Side-chain preferences of a minibinder against a bacterial CHRD domain-containing protein

The target is a CHRD domain-containing protein from bacteria. Its sequence, which may represent a single domain, is: MNLRSIGMLARAALAAALCAAPAAHAATEVFSAKLAGDNEVPPINSAGTATFHMELGSTITFSITFSGLSTNLLVAHLHFAPPKVAGGVMIFLCGGGNQPVCPAATSGTITGTISAANVTGPTTQGIDPGDLTSALEAVRDGDAYANMHTTKFPGGEIRGQVVRGKREKDKDKD

The binding site combines strand residues, among them leucine, valine, histidine and phenylalanine, with loops rich in glycine and proline. Against it stands a 64-residue minibinder with the starting sequence: DELYEKAMEIVVEKYPDIPEEDLELDIFLNNMSTEDYWLVFVQVIFIEDGDKRYPDMILKIPKD

Here is the predicted structure of the unmutated complex.
């Protein structure tokens, strides 16, 4: 009984290391948006749609799958406002703000990451450039919307409010 | 600086009822700019009827 307990204590030290590893299993926050022209302010009659997906983990990742845009995509952002309200540019997704060029296309998929370098404001709403903490708080509070700007609709063609999602939870059960 | 002034000249013409001092611009260079022009995303910020407005536009500003 006793000598095996000593060997188990050495294995328990490894188990303690495994217990430390579960701290890395902190739940990944997931957010999504469904973009349509009906959500623009004022509304845009567009056949375009998109799904935006965002994960806040050890890195911040996103994807946009879009189709049916009237003309080529030029720039995509997260903006700072509640539904039905226009707000300032907050986080670049493509087309500037230290992000890659957008696909010059009416359909496709964009994937990427977000860092402080992609946060450009809006200073008039109290978020300074590079202030990732405040930008993420806006996302968590439901005060961010995704917007896609095209040549035909430079003010925005399709828009969707970013809401807490239900995806990607299966891997993080403790 | 020069892009801001050129952008403001265009914006003032689009919003003639709003004094220039009441217009604020956030400008962002689009990385599809060419050797012939700057492609600039502009968010215009002003107050109208007690509400902040944020109209967006994309400008092509010629290079010399």
């Amino acid at each position: 009984m006793n000598l095996r307990s000593i060997g188990m204590l050495a294995r328990a030290a490894l188990a303690a290391a495994l217990c430390a590893a579960p701290a890395a299993h902190a739940a990944t926050e997931v957010f999504s948006a469904k973009l349509a022209g009906d959500n623009e302010v004022p509304p845009i009659n567009s056949a375009g749609t998109a799904t935006f997906h965002m994960e806040l983990g050890s890195t911040i990742t996103f994807s946009i799958t879009f189709s049916g845009l009237s003309t080529n995509l030029l720039v995509a952002h997260l903006h700072f406002a509640p539904p039905k309200v226009a707000g300032g540019v907050m986080i670049f997704l493509c087309g500037g703000g230290n992000q890659p060029v957008c696909p010059a296309a009416t359909s496709g998929t964009i994937t990427g990451t977000i860092s402080a370098a992609n946060v450009t404001g809006p200073t008039t709403q109290g978020i300074d450039p590079g202030d990732l903490t405040s930008a993420l708080e806006a996302v968590r509070d439901g005060d961010a919307y995704a917007n896609m700007h095209t040549t035909k609709f430079p003010g925005g063609e399709i828009r969707g409010q970013v809401v807490r999602g239900k995806r990607e939870k299966d891997k993080d059960k403790d | 600086d020069e892009l801001y002034e050129k952008a403001m000249e265009i914006v003032v013409e689009k919003y003639p009822d709003i004094p220039e001092e009441d217009l604020e611009l956030d400008i962002f260079l689009n990385n599809m700019s060419t050797e012939d022009y700057w492609l600039v995303f502009v968010q215009v910020i002003f107050i109208e009827d007690g509400d902040k407005r944020y109209p967006d536009m994309i400008l092509k500003i010629p290079k010399d």

All structures and binding effects described here are computed, and none has been measured.

In the starting model, Phe28 on the binder's first strand lies against target Val89, Phe92 and Thr120. The following binder loop, with Asn30, Asn31 and Met32, meets target Leu74 and the stretch from Gly95 to Val101. The binder's second strand presents Phe41 and Gln43, and its third Tyr54, Asp56 and Ile58. Each round alters the best design so far, the incumbent, and changes are kept only if the variant outranks it.

Round 1 models Q43K/D56M, which appears to impair binding severely. In the incumbent, binder Gln43 hydrogen-bonds to the backbone of target Gly87 and Val89, while binder Asp56 rests against target His149 and Gly155. The variant cannot be placed reliably on the target. Lysine lacks glutamine's ability to both donate and accept hydrogen bonds, and methionine removes a charge, so either could be responsible.

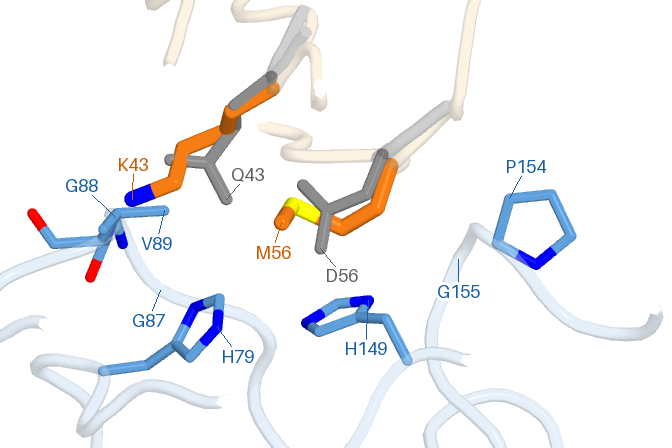
Q43K/D56M laid onto the earlier pose near target Gly87, Val89 and His149, with old side chains gray, new ones orange and target residues blue. Here and below, any dashes link polar atoms that lie close in one sampled model; the description keeps to bonds found in a majority of the models.

Owing to I58R in round 2, the predicted interaction is greatly undermined. Binder Ile58 sits against target Leu74 and Pro154, and with arginine no dependable complex emerges. A long, charged side chain is probably ill suited to this nonpolar patch.

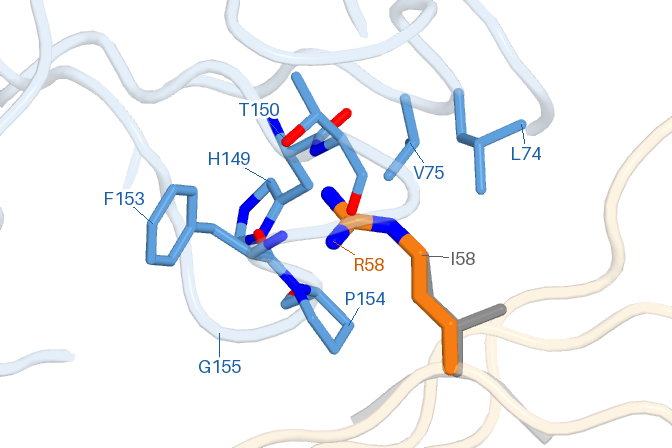
I58R laid onto the earlier pose, with target Leu74, Val75 and Pro154.

Round 3 brings E24L/Y54Q, a probable wash for binding. Binder position 24 only grazes target Thr124 with either side chain. Binder Tyr54 covers target Ala86, Gly87 and Gly88 and hydrogen-bonds to Gln125, whereas glutamine bonds to the Gly87 backbone instead. The new bond may offset the lost ring, but neither change is kept.

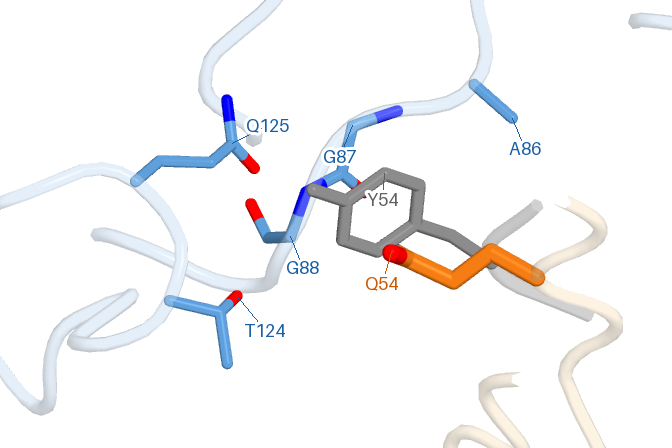
Y54Q beside target Ala86, Gly87, Gly88 and Gln125.

Modeling in round 4 suggests that D56Q loosens binding relative to the incumbent. Binder Asp56 adjoins target His149 and Gly155, while the glutamine variant has no well-defined placement. Aspartate's shorter reach, or its negative charge beside a histidine, may be what suits this spot.

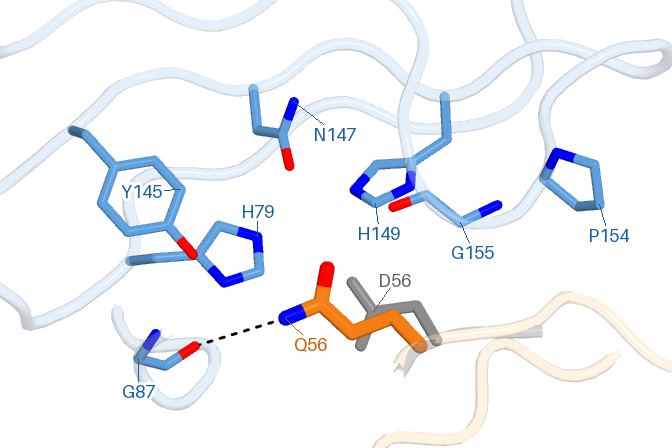
D56Q among target His79, His149, Pro154 and Gly155.

In the N31F/F41I variant of round 5, the computed interaction is much weakened. Binder Asn31 touches target Gly95 and Val101 and bonds to the Gln99 backbone, and binder Phe41 nestles among target Val75, His77, Val89 and His149. The variant's contacts are uncertain. It gives up both a hydrogen-bonding amide and a broad aromatic face, and their costs cannot be separated.

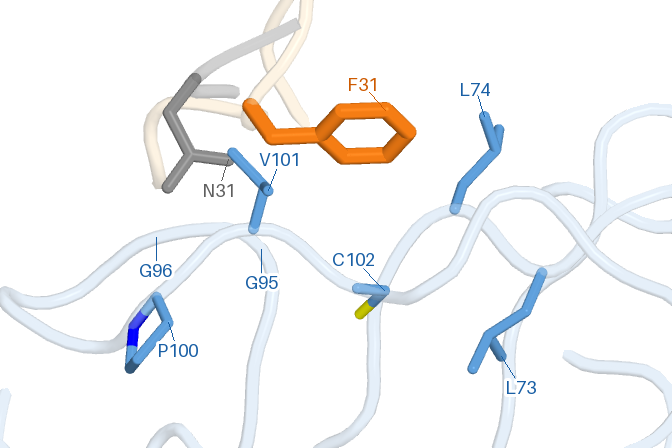
N31F near target Gly95, Pro100 and Val101.

The change modeled in round 6 is F41Y, and it appears to impair binding. Tyrosine adds only a hydroxyl, yet the binder no longer settles convincingly on the target. The valines and histidines around binder Phe41 may offer that group too little room or no suitable partner.

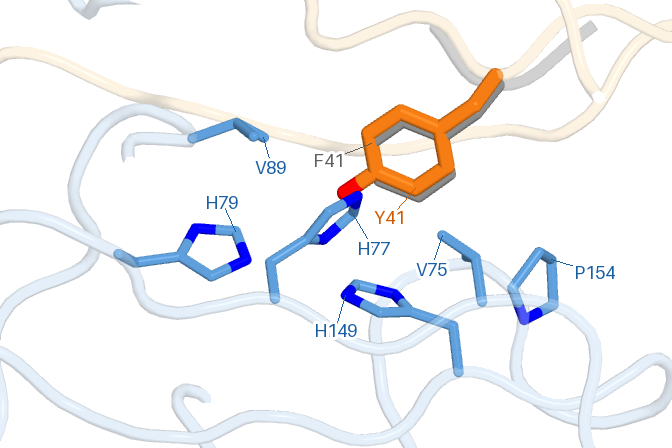
F41Y among target Val75, His77, Val89 and His149.

Through M32R in round 7, the predicted interaction is reinforced. Binder Met32 touches only target Val101. Arginine keeps that contact, reaches Ala104 and hydrogen-bonds to the backbone of Cys102. Its aliphatic stem plausibly does methionine's work while its tip donates to an exposed carbonyl. This variant becomes the incumbent.

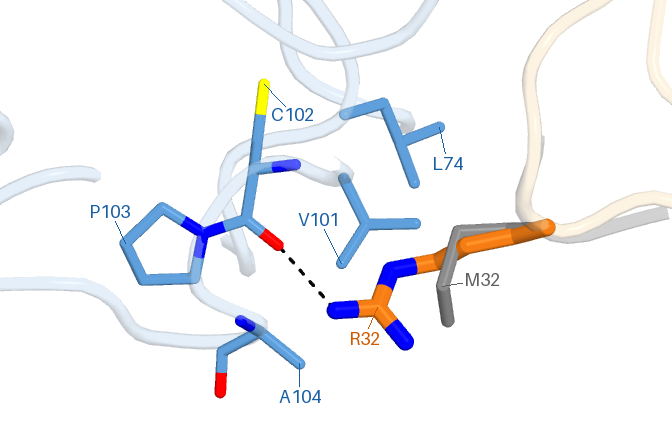
M32R alongside target Val101, Cys102 and Ala104.

For D51E in round 8, the likely result is little change in binding. Neither acid holds a steady contact with the target from this third-strand position. Binder Arg32 loses its contact with target Ala104 at no evident cost, and Asp51 stays.

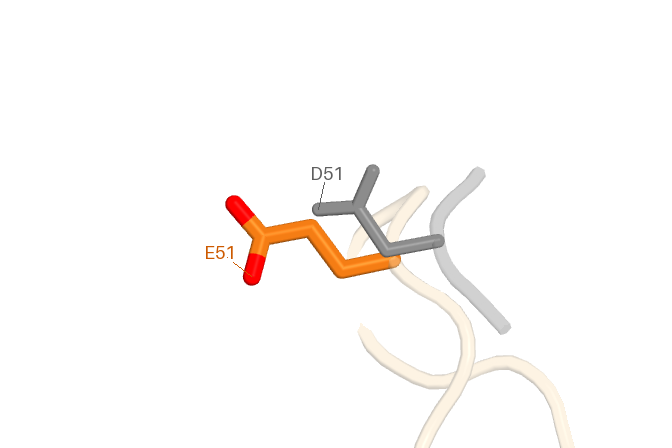
D51E, with no target residue close enough to draw.

The modeled complex in round 9 suggests that Y54A loosens binding. Where binder Tyr54 spans target Ala86 to Gly88 and Gln125, alanine merely brushes Ala86. Together with the tolerated glutamine of round 3, this implies that the position needs enough reach to engage the loop, by packing or by hydrogen bonding.

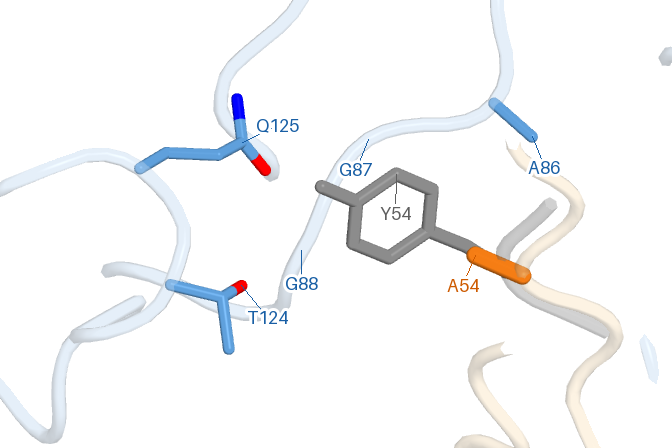
Y54A facing target Ala86, Gly87, Gly88 and Gln125.

In round 10's R32M/Y54T/D56K variant, the predicted interaction is sharply weakened, and no trustworthy arrangement is found. The binder gives up the arginine that bonds to target Cys102, shortens the side chain covering target Gly87, and reverses a charge beside target His149. All three could contribute.

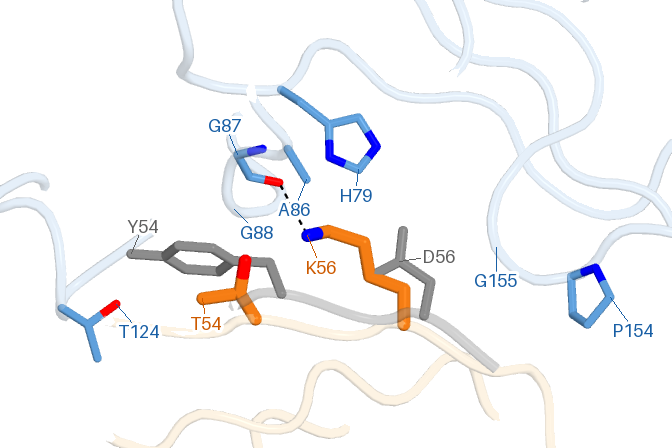
Y54T/D56K near target His79, Ala86, Gly87 and Gly155.

Round 11 models Q43T/K52L, which appears to enhance binding. Binder Thr43 scarcely reaches target Val89 and lacks glutamine's backbone hydrogen bonds. Binder Leu52 loses the bond that lysine makes to the backbone of target Thr124 and has no lasting contact in its place. These losses do not explain the gain, and neither change can be credited alone. Both pass into the incumbent.

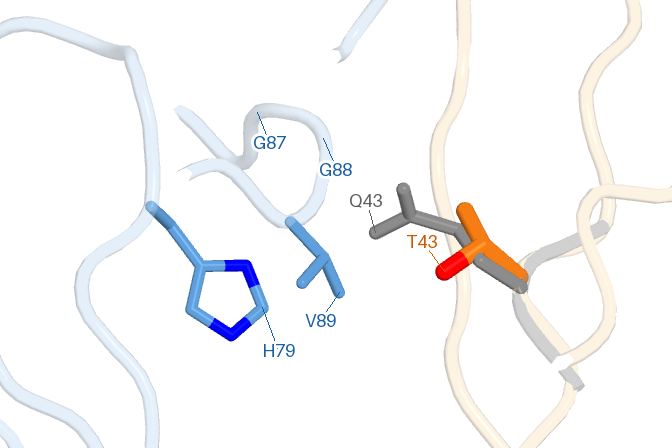
Q43T beside target Gly87, Gly88 and Val89.

As a result of I58L in round 12, the computed interaction is undermined. Binder Ile58 touches both Leu74 and Pro154 of the target, but leucine retains only Leu74. Since the two side chains are nonpolar isomers, the position of the branch probably matters, either for fit or because β-branched residues favor strands.

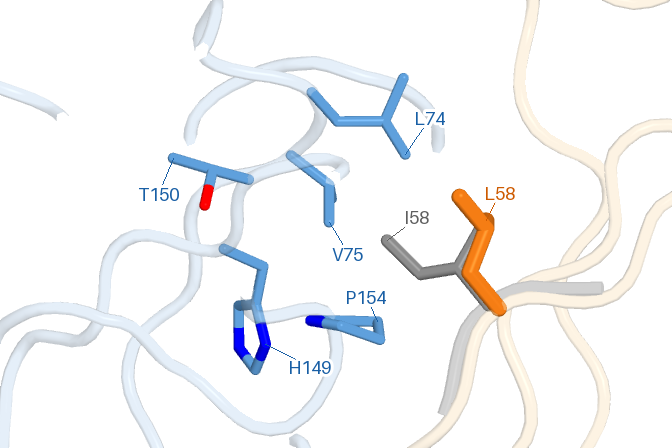
I58L with target Leu74, Val75 and Pro154.

Round 13 introduces A7V/I58L/K60F, a probable impairment. Binder positions 7, in the helix, and 60, in the third strand, make no steady target contact before or after. Binder Leu58 here reaches both target Leu74 and Pro154, so a lost proline contact cannot be a general explanation for how the leucine variants fare.

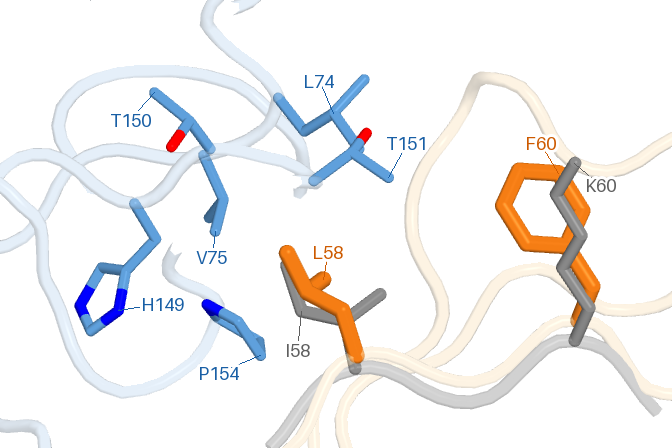
I58L/K60F near target Leu74, Thr150 and Pro154.

The model for round 14 suggests that K14R/T43Q/I58L loosens binding greatly. Binder position 14, in the helix, stays out of the interface. Binder Gln43 recovers its bonds to target Gly87 and Val89, Leu58 meets target Leu74 and Pro154, and Tyr54 gains a bond to target Gln125. Leucine is a suspect after round 12, but the contacts do not account for so large a decline.

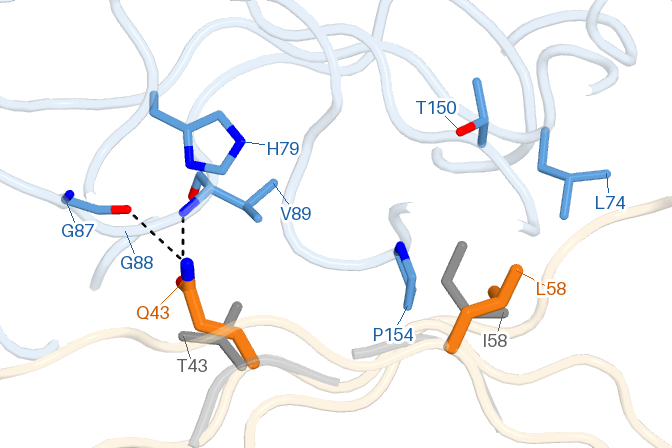
T43Q/I58L with target Leu74, Gly87, Val89 and Pro154.

In the N30D/R32V/F41W variant of round 15, the expected interaction is far weaker, and the binder's placement is unresolved. Binder Asn30 bonds to the backbone of target Leu74 and Gly95, and aspartate lacks its donor group. Valine cannot reproduce arginine's bond to target Cys102, and tryptophan may crowd the space between target Val75 and His149. Their separate effects are unknown.

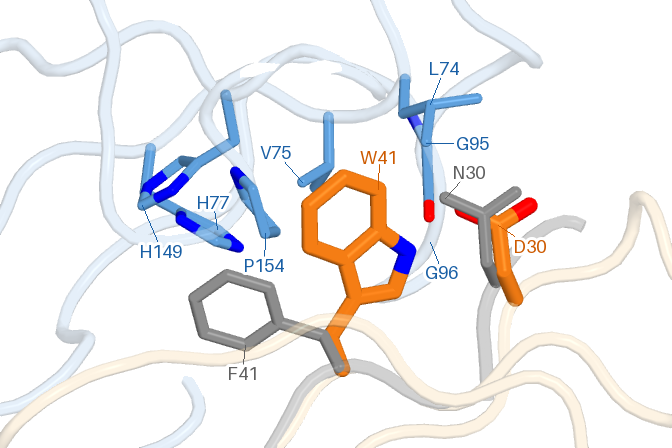
N30D/F41W laid onto the earlier pose, with target Leu74, Val75, Gly95 and His149.

Modeled in round 16 is A7V/S33T/P55H, which appears to enhance binding. None of these binder positions, in the helix, loop and third strand respectively, engages the target steadily in either form. The effect may be indirect: replacing proline, for example, restores a backbone NH that could regularize a strand. No change is isolated, and all three are carried forward.

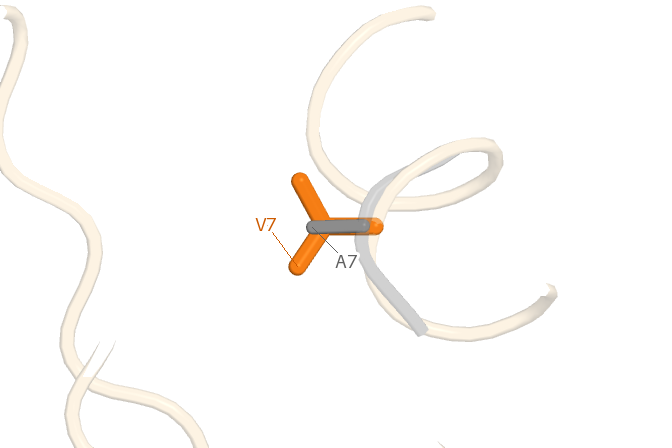
A7V, with no target residue near enough to show.

With F28L in round 17, the predicted interaction is severely undermined. Leucine touches the same target residues as binder Phe28, namely Val89, Phe92 and Thr120, and binder Glu24 gains a contact with target Thr124. The partners alone therefore give no explanation, though a flat aromatic ring may fill this patch more completely.

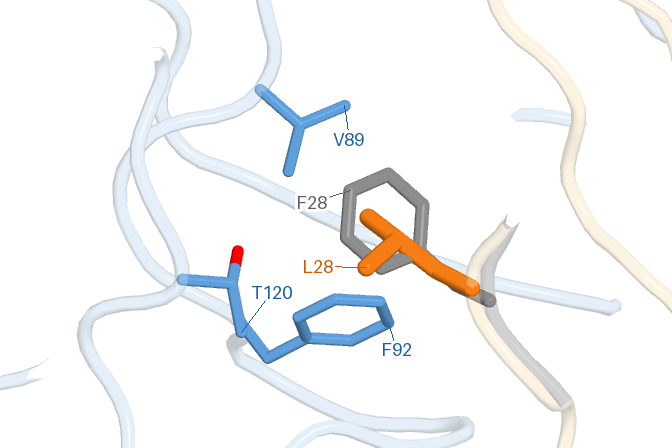
F28L against target Val89, Phe92 and Thr120.

Round 18 applies T43Q, a probable improvement in binding. In place of threonine's glancing contact, binder Gln43 lies along target Gly88 and Val89 and bonds to the Gly87 and Val89 backbone. Binder Glu24 now hydrogen-bonds to target Thr124, Leu52 rests against that residue, and Tyr54 switches its bond from target Thr124 to Gln125. The longer amide seems to suit this loop, which hints that the gain in round 11 and the loss in round 14 arise from the accompanying changes or the different background. Glutamine is kept.

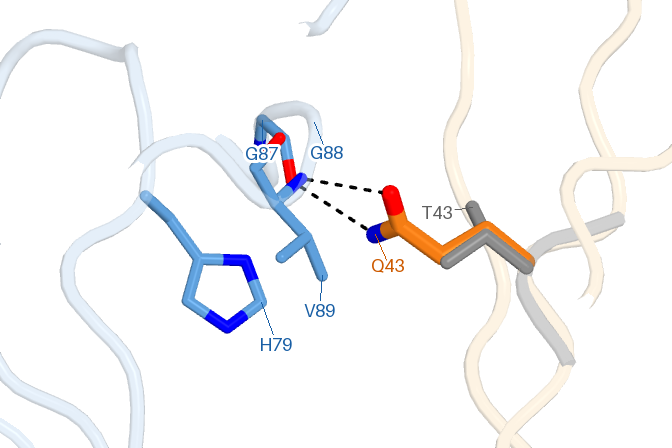
T43Q beside target His79, Gly87, Gly88 and Val89.

This variant is the best overall. It differs from the start by A7V/M32R/S33T/K52L/P55H and is predicted to bind far better, with a confidently modeled interface. Its sequence is: DELYEKVMEIVVEKYPDIPEEDLELDIFLNNRTTEDYWLVFVQVIFIEDGDLRYHDMILKIPKD

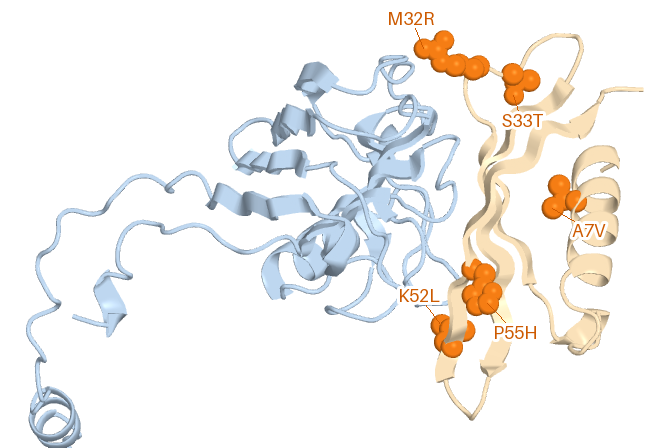
The final complex, with the target pale blue, the binder pale orange and side chains that differ from the start as orange spheres.

The predictions favor a binder that fits the target's nonpolar patches closely and hydrogen-bonds to its exposed backbone. The packing calls for binder Phe28 against target Val89 and Phe92, Phe41 among target Val75, His77 and His149, and Ile58 against target Leu74 and Pro154. Backbone bonds come from binder Gln43 at target Gly87 and Val89 and from Arg32 at target Cys102. Binder Asn30 and Asn31 add to them, although neither is tested alone. Binder position 56 favors aspartate, and position 54 a side chain that reaches the target's glycine loop, such as tyrosine or perhaps glutamine.

The same predictions argue against leucine at binder position 28, tyrosine at 41, alanine at 54, glutamine at 56, and leucine or arginine at 58. Isoleucine or tryptophan at 41 and methionine or lysine at 56 are also suspect, but appear only in combinations. At the nonpolar patches, even conservative substitutions are disfavored, so side-chain shape seems to matter in addition to hydrophobicity.